# Shaping a nanobody against DsrC

The target is DsrC, a sulfur relay protein from Bacteroidota. Its site spans helices and neighboring loops that mix hydrophobic and charged side chains.

Target sequence: MEKIIAGKIINMTEDGYLIKSSEWTIDVARELAHEEGLLLLPEHFRVIEFLRHLHTSNQNITLRQISKSNVADIKTLYELFPGAPLKKAARIAGIPKPTSCV

Starting nanobody: QVQLVESGGGLVQPGGSLRLSCAASGSISSFSSVGWYRQAPGEQRESVASMFSNGGTLYADSVKGRFTISRDNAKNTVALQMNSLKPEDTAVYYCHARNLTPYSLTEYWGQGTQVTVSS

Computed backbone of the complex, before any changes:
């Protein structure tokens, strides 16, 4: 589906994920975060950057992967992205929807 | 404004070791990530090893347990220790530094150093 994000028409999945990760910008991230009720801080961007690295290395996105990296612990991840932290963080990071439930 | 210069590449036999080093011309200690990418002919550049600002690390599955990233903030250097090298590790290795903040994204790449694993 087409959606106006940061003044541009961007194609999204029906679940609201970017189809082309190359169209991601900081402004896209902020607008998507705003839709989730979040104000992005430097700590959010550390997680976002890690997720984008996982994507470019073709690795699965899981809470265990983030925890093993020492980028953020599980408690902090839920504080930064309340509710469904992996799904919210991946959407804001402009990468595909994770297969995880959380 | 920051320049990254790799060293330590070369030709090595399978099972051998190499240590890559990357010297930065300025401080990269506060950057959101530093690390190494590689690109083989006809393939996309892939992340090999990364270190994040809080000391967290990420390794590609193909190198995990064989490669170790380290950083010396006082010397502004990033190193990649590569052990148990395989022919599949043959590539140009690039030093990379990225500073992602809520307001800006800045990236720096080295020129690359060739690593060849061949008998």
């Amino acid at each position: 589906m087409e959606k106006i994000i940061a003044g541009k028409i961007i194609n999204m999945t029906e679940d609201g994920y970017l189809i082309k990760s190359s169209e991601w910008t900081i402004d896209v991230a902020r607008e998507l975060a705003h839709e989730e009720g979040l104000l992005l801080l430097p700590e959010h961007f550390r997680v976002i950057e890690f997720l984008r690295h996982l994507h470019t290395s073709n690795q699965n996105i899981t809470l265990r992967q983030i925890s093993k990296s020492n980028v953020a612990d599980i408690k902090t991840l839920y504080e930064l992205f309340p509710g469904a932290p992996l799904k919210k963080a991946a959407r804001i990071a402009g990468i595909p929807k994770p297969t995880s439930c959380v | 404004q920051v320049q990254l210069v790799e060293s330590g590449g070369g030709l090595v036999q399978p099972g051998g070791s190499l240590r890559l080093s990357c010297a930065a011309s300025g401080s990269i200690s506060s950057f959101s990530s530093v690390g190494w990418y590689r690109q083989a002919p006809g393939e996309q550049r892939e992340s090999v090893a990364s270190m994040f600002s809080n000391g967290g690390t990420l390794y590609a599955d193909s190198v995990k347990g064989r490669f170790t990233i380290s950083r010396d903030n006082a010397k502004n250097t990033v190193a990649l220790q590569m052990n148990s090298l395989k022919p599949e590790d043959t590539a140009v290795y690039y030093c990379h530094a990225r500073n992602l903040t809520p307001y800006s994204l800045t990236e720096y790449w080295g020129q690359g150093t060739q690593v060849t694993v061949s008998s």

All structures and outcomes here come from computation, not from experiments. Numbering is sequential along each chain, and residues belong to the nanobody unless marked as the target's. Each trial mutates the running best, initially the starting nanobody.

## CDR2 and CDR3 along the target's helices

Trial 1. What does G56->E + L58->P do? In CDR2, G56 grazes target S69, N70 and V71, while L58 rests against target F50, H53 and L54.

Prediction: Binding is expected to be far weaker, and no reliable pose emerges. Proline may distort the backbone and sacrifice hydrophobic contact, though glutamate could also contribute.

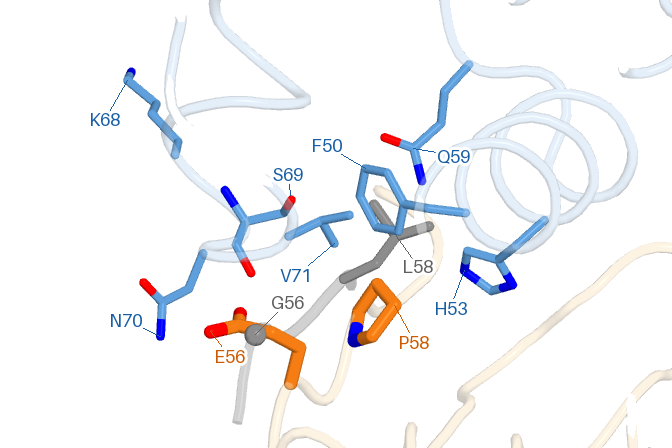
G56->E + L58->P near target F50, H53 and S69 to V71, with old side chains gray, new ones orange and target residues blue. Throughout, dashed lines are the polar contacts of just the one model drawn; a bond that most other predictions lack is treated as absent in the text.

Trial 2. What about R98->Y + T101->V in CDR3? R98 lightly contacts target E49 and H53, and T101 brushes target I26 and F45.

Prediction: The design ranks far worse and cannot be placed with confidence. Losing a positive charge near acidic target E49 is one possible cause.

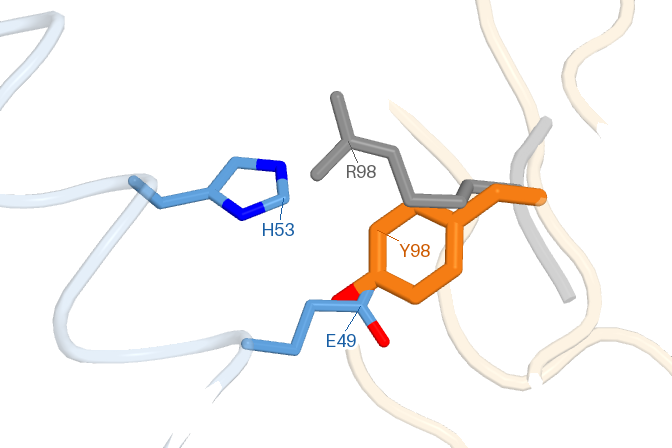
R98->Y overlaid on the earlier pose, beside target E49 and H53.

Trial 3. How does F52->S + R98->F fare? F52 lies against target E49, F50, H53 and V71, with R98 skirting the same patch.

Prediction: It is expected to be a far weaker binder, with no settled pose. Serine probably cannot fill the space of the F52 ring, and the charge of R98 disappears too.

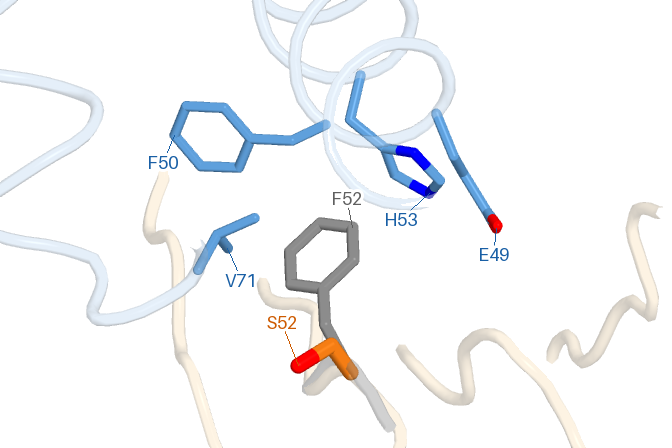
F52->S overlaid on the earlier pose, among target E49, F50, H53 and V71.

Trial 4. What follows from G56->A + T101->N? G56 skims target S69 to V71, and T101 skims target I26 and F45.

Prediction: The pair ranks worse. Both new residues keep the same faint contacts, which leaves the decline unexplained.

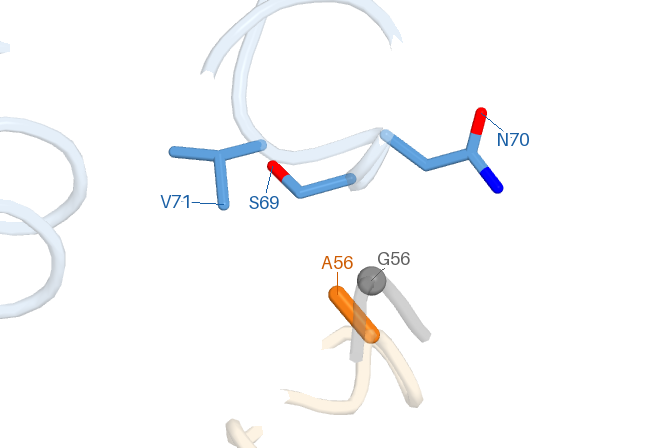
G56->A beside target S69, N70 and V71.

Trial 5. And G56->S + Y103->G? G56 borders target S69 to V71, while Y103 just reaches target I26 and R30.

Prediction: Modelled binding is far weaker, and the pose is uncertain. Glycine might loosen CDR3, but neither mutation is tested alone.

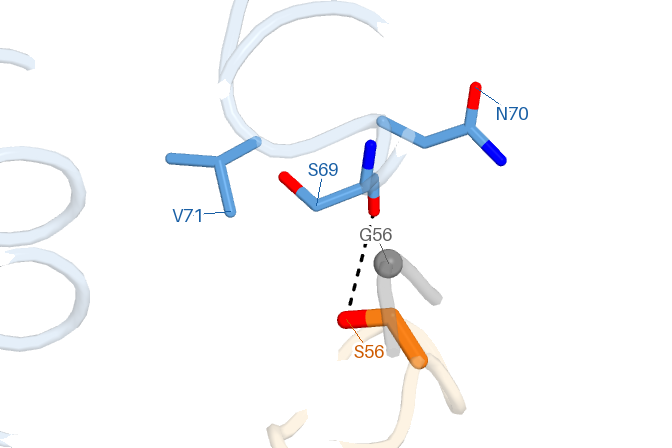
G56->S beside target S69, N70 and V71.

Trial 6. What does R98->H do by itself, at the edge of target E49 and H53?

Prediction: It is predicted to destabilize the complex, leaving no dependable pose. Histidine is shorter and mostly neutral, which suggests that arginine's reach or charge is useful here.

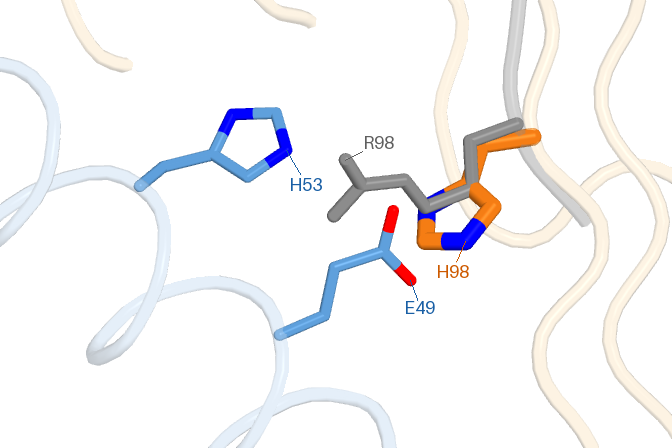
R98->H near target E49 and H53.

Trial 7. What happens with S50->Y + P102->G? S50 grazes target H53. P102 nestles against target L41, P42 and F45, and its backbone hydrogen-bonds to target R30.

Prediction: The design ranks far worse, without a clear pose. Glycine gives up proline's rigidity and nonpolar surface, and tyrosine may crowd target H53; either could be responsible.

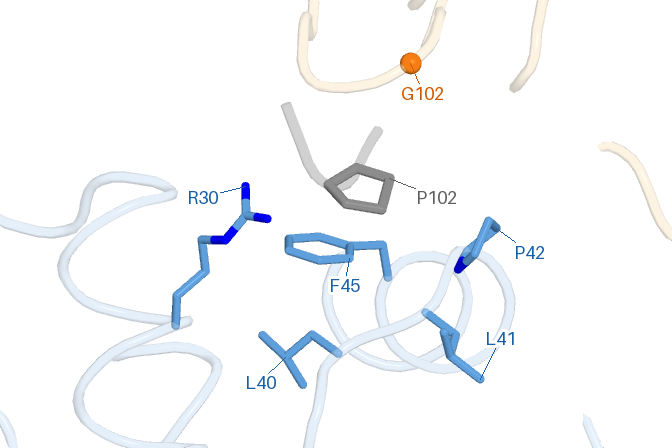
P102->G overlaid on the earlier pose, near target R30, L41, P42 and F45.

Trial 8. What is the effect of F52->K + S104->H? F52 covers the patch around target F50 and V71, while S104 brushes target I26.

Prediction: The pair is predicted to destabilize the complex greatly, and its placement is unresolved. Burying a charged lysine against nonpolar side chains is a plausible cost.

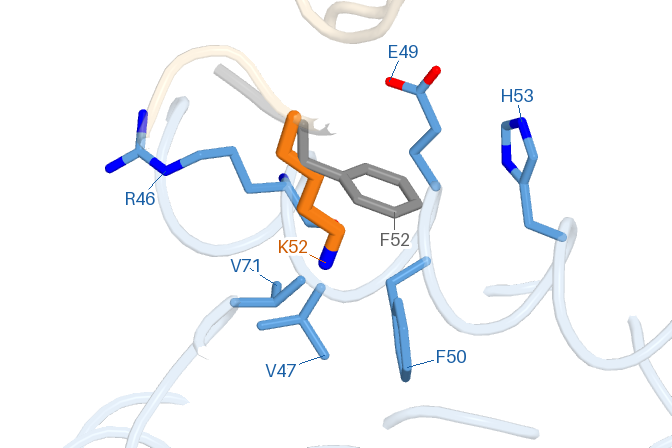
F52->K overlaid on the earlier pose, near target R46, E49, F50, H53 and V71.

Trial 9. How about R98->I + P102->R? R98 borders target E49 and H53, and P102 meets target R30, L41, P42 and F45.

Prediction: Computed binding is far weaker, with no trustworthy pose. A positive charge leaves the vicinity of target E49 and appears near target R30, where it may be repelled.

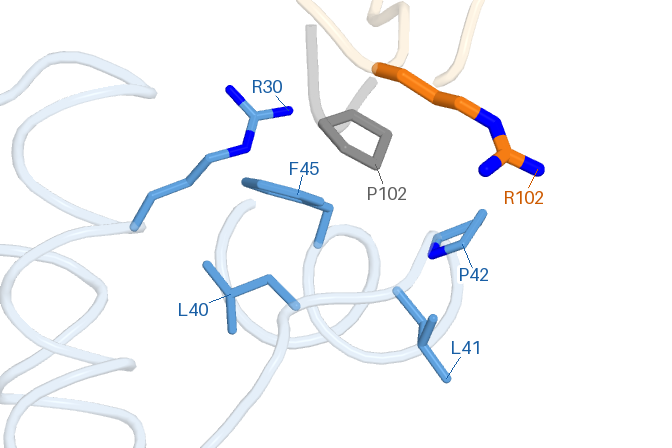
P102->R near target R30, L41, P42 and F45.

## CDR1 and the patches flanking target E49

Trial 10. What comes of S32->R + F52->I? S32 hydrogen-bonds to target E49, and F52 presses on target E49, F50, H53 and V71.

Prediction: The variant ranks far worse and finds no convincing pose. Isoleucine may be a poor substitute for a flat ring, or arginine may be too large for serine's place.

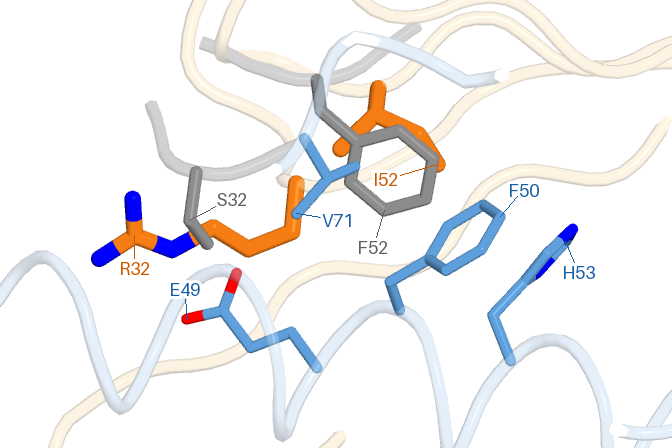
S32->R + F52->I near target E49, F50, H53 and V71.

Trial 11. What does S32->K + P102->F change? S32 bonds to target E49, while P102 contacts target R30, L41, P42 and F45.

Prediction: It ranks about the same, so the starting nanobody remains the running best. The pose changes, with K32 against target E79 and F102 against target L41. The tie therefore does not show that the original pose tolerates these residues.

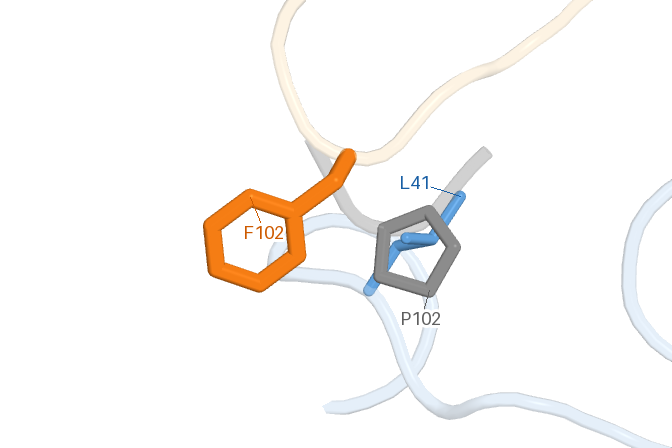
P102->F near target L41, with the old nanobody overlaid on the new pose.

## The target's F50 patch and I26 edge

Trial 12. How does L58->I + T101->N fare? L58 lies on target F50, H53 and L54, and T101 grazes target I26 and F45.

Prediction: It is expected to be a stronger binder and becomes the running best. I58 and N101 keep those partners. Framework S47 gains a hydrogen bond to target H53, and F52 trades target H53 for target R46. Isoleucine's branching may adjust the local fit, but its effect is not isolated.

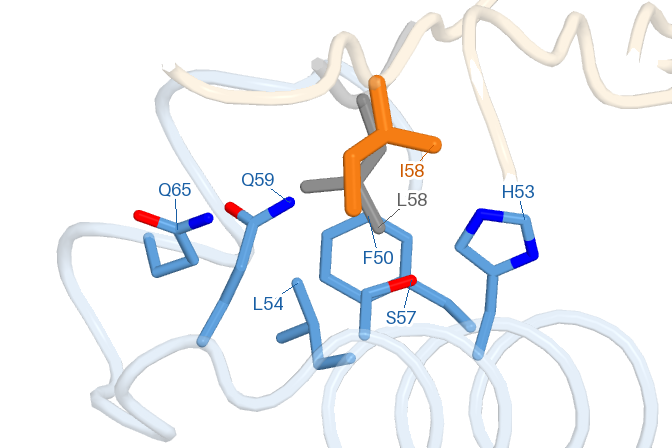
L58->I against target F50, H53 and L54.

Trial 13. What about N99->L + S104->I? N99 has no lasting contact with the target, and S104 only skims target I26.

Prediction: The pair ranks better and is carried forward. L99 still lacks a steady partner and I104 still only skims target I26, so the contacts do not explain the gain.

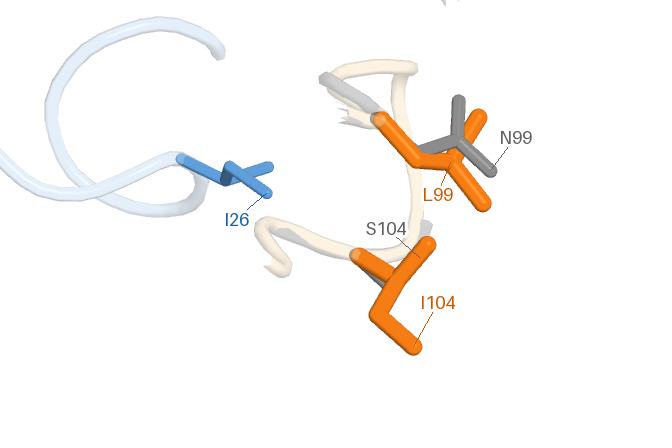
N99->L + S104->I shown with target I26.

Trial 14. What follows from Y59->H + L105->D? The backbone of Y59 hydrogen-bonds to target Q59, and L105 brushes target I26.

Prediction: The pair is predicted to stabilize the complex and joins the running best. H59 lightly touches target Q59, as D105 does target W24 and I26. R98 loses packing and a salt bridge that it makes with target E49 in the preceding design, and L100 loses its packing on target I26. These losses leave the improvement unexplained.

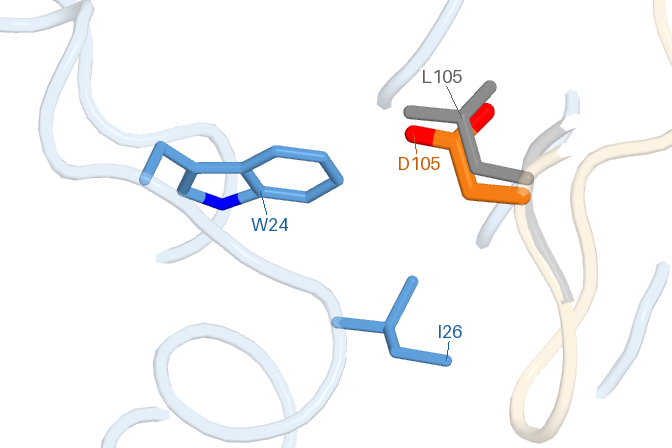
L105->D near target W24 and I26.

## Around target F45, R46 and V71

Trial 15. What happens with S32->Y + N101->F? S32 hydrogen-bonds to target E49, and N101 sits at the fringe of target I26 and F45.

Prediction: Modelled binding is far weaker, with no well-defined pose. One or both rings may be too bulky to fit against the target's helix.

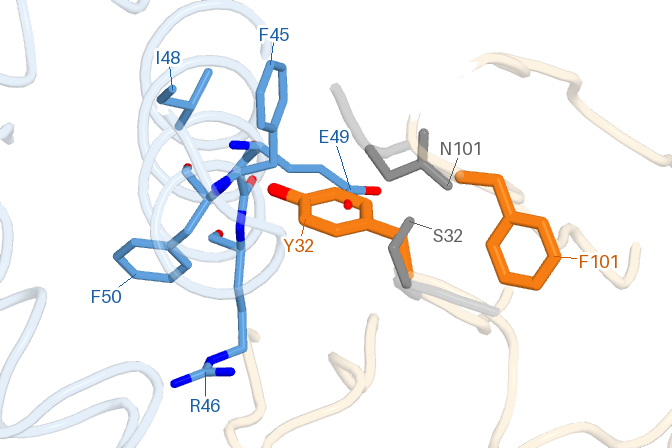
S32->Y + N101->F overlaid on the earlier pose, near target F45, R46 and E49.

Trial 16. What does G56->A do alone, where glycine grazes target S69, N70 and V71?

Prediction: Computed binding is essentially unchanged, and G56 stays. A56 leans on target S69, while S50 hydrogen-bonds to target H53 and F52 regains contact with it. However, F52 loses target R46 and V71, and N54 loses target R46. Gains and losses may cancel.

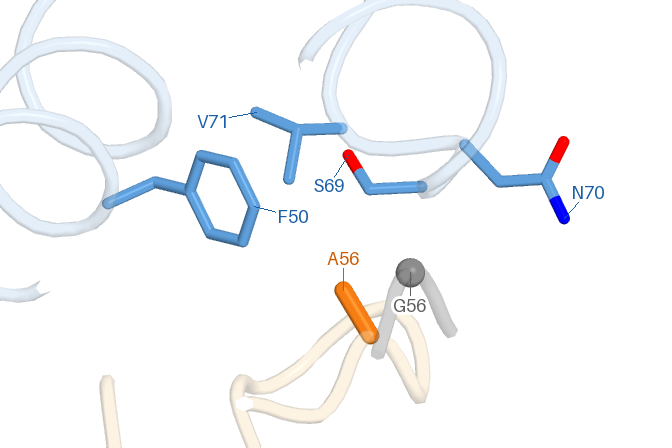
G56->A near target F50, S69, N70 and V71.

Trial 17. What is the effect of S53->Y, where serine just reaches target R46?

Prediction: The design is expected to be a stronger binder, and the mutation is kept. Y53 hydrogen-bonds to target R46 and lies against target R46 and V71, replacing packing by F52 and N54. S50 and F52 gain contacts with target H53. Tyrosine probably suits this spot because its ring covers nonpolar surface while its hydroxyl offers a polar partner.

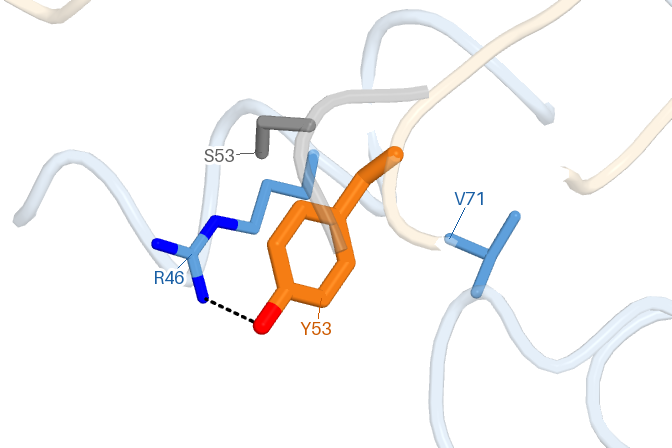
S53->Y beside target R46 and V71.

## The whole interface

The overall best design carries S53->Y + L58->I + Y59->H + N99->L + T101->N + S104->I + L105->D. It ranks far better than the start, and its interface is predicted with confidence.

Final nanobody: QVQLVESGGGLVQPGGSLRLSCAASGSISSFSSVGWYRQAPGEQRESVASMFYNGGTIHADSVKGRFTISRDNAKNTVALQMNSLKPEDTAVYYCHARLLNPYIDTEYWGQGTQVTVSS

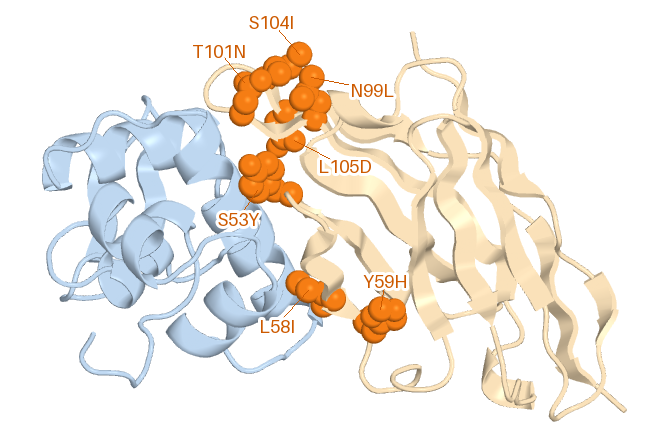
The final complex, with the target pale blue, the nanobody pale orange and mutated side chains as orange spheres.

The predictions favor a CDR2 that covers the target's helix with aromatic and hydrophobic side chains: F52 on target E49, F50 and H53, Y53 on target R46 and V71, and I58 on target F50, H53 and L54. Of the retained mutations, only S53->Y shows its benefit alone. In CDR3, nonpolar L100 and P102 share target F45, reaching also to target W24 and to target L41 and P42, respectively.

Small polar side chains supply hydrogen bonds, S32 and S33 to target E49, and S47 and S50 to target H53. N54 bonds to the backbone of target N70, and the backbones of H59 and P102 bond to target Q59 and R30.

The predictions also favor keeping R98, although its salt bridge appears dispensable, and offer no reason to change G56. For this pose, they argue against replacing F52 or P102, placing proline at nanobody position 58, or adding bulk at S32 or S50, though these warnings all rest on paired mutations.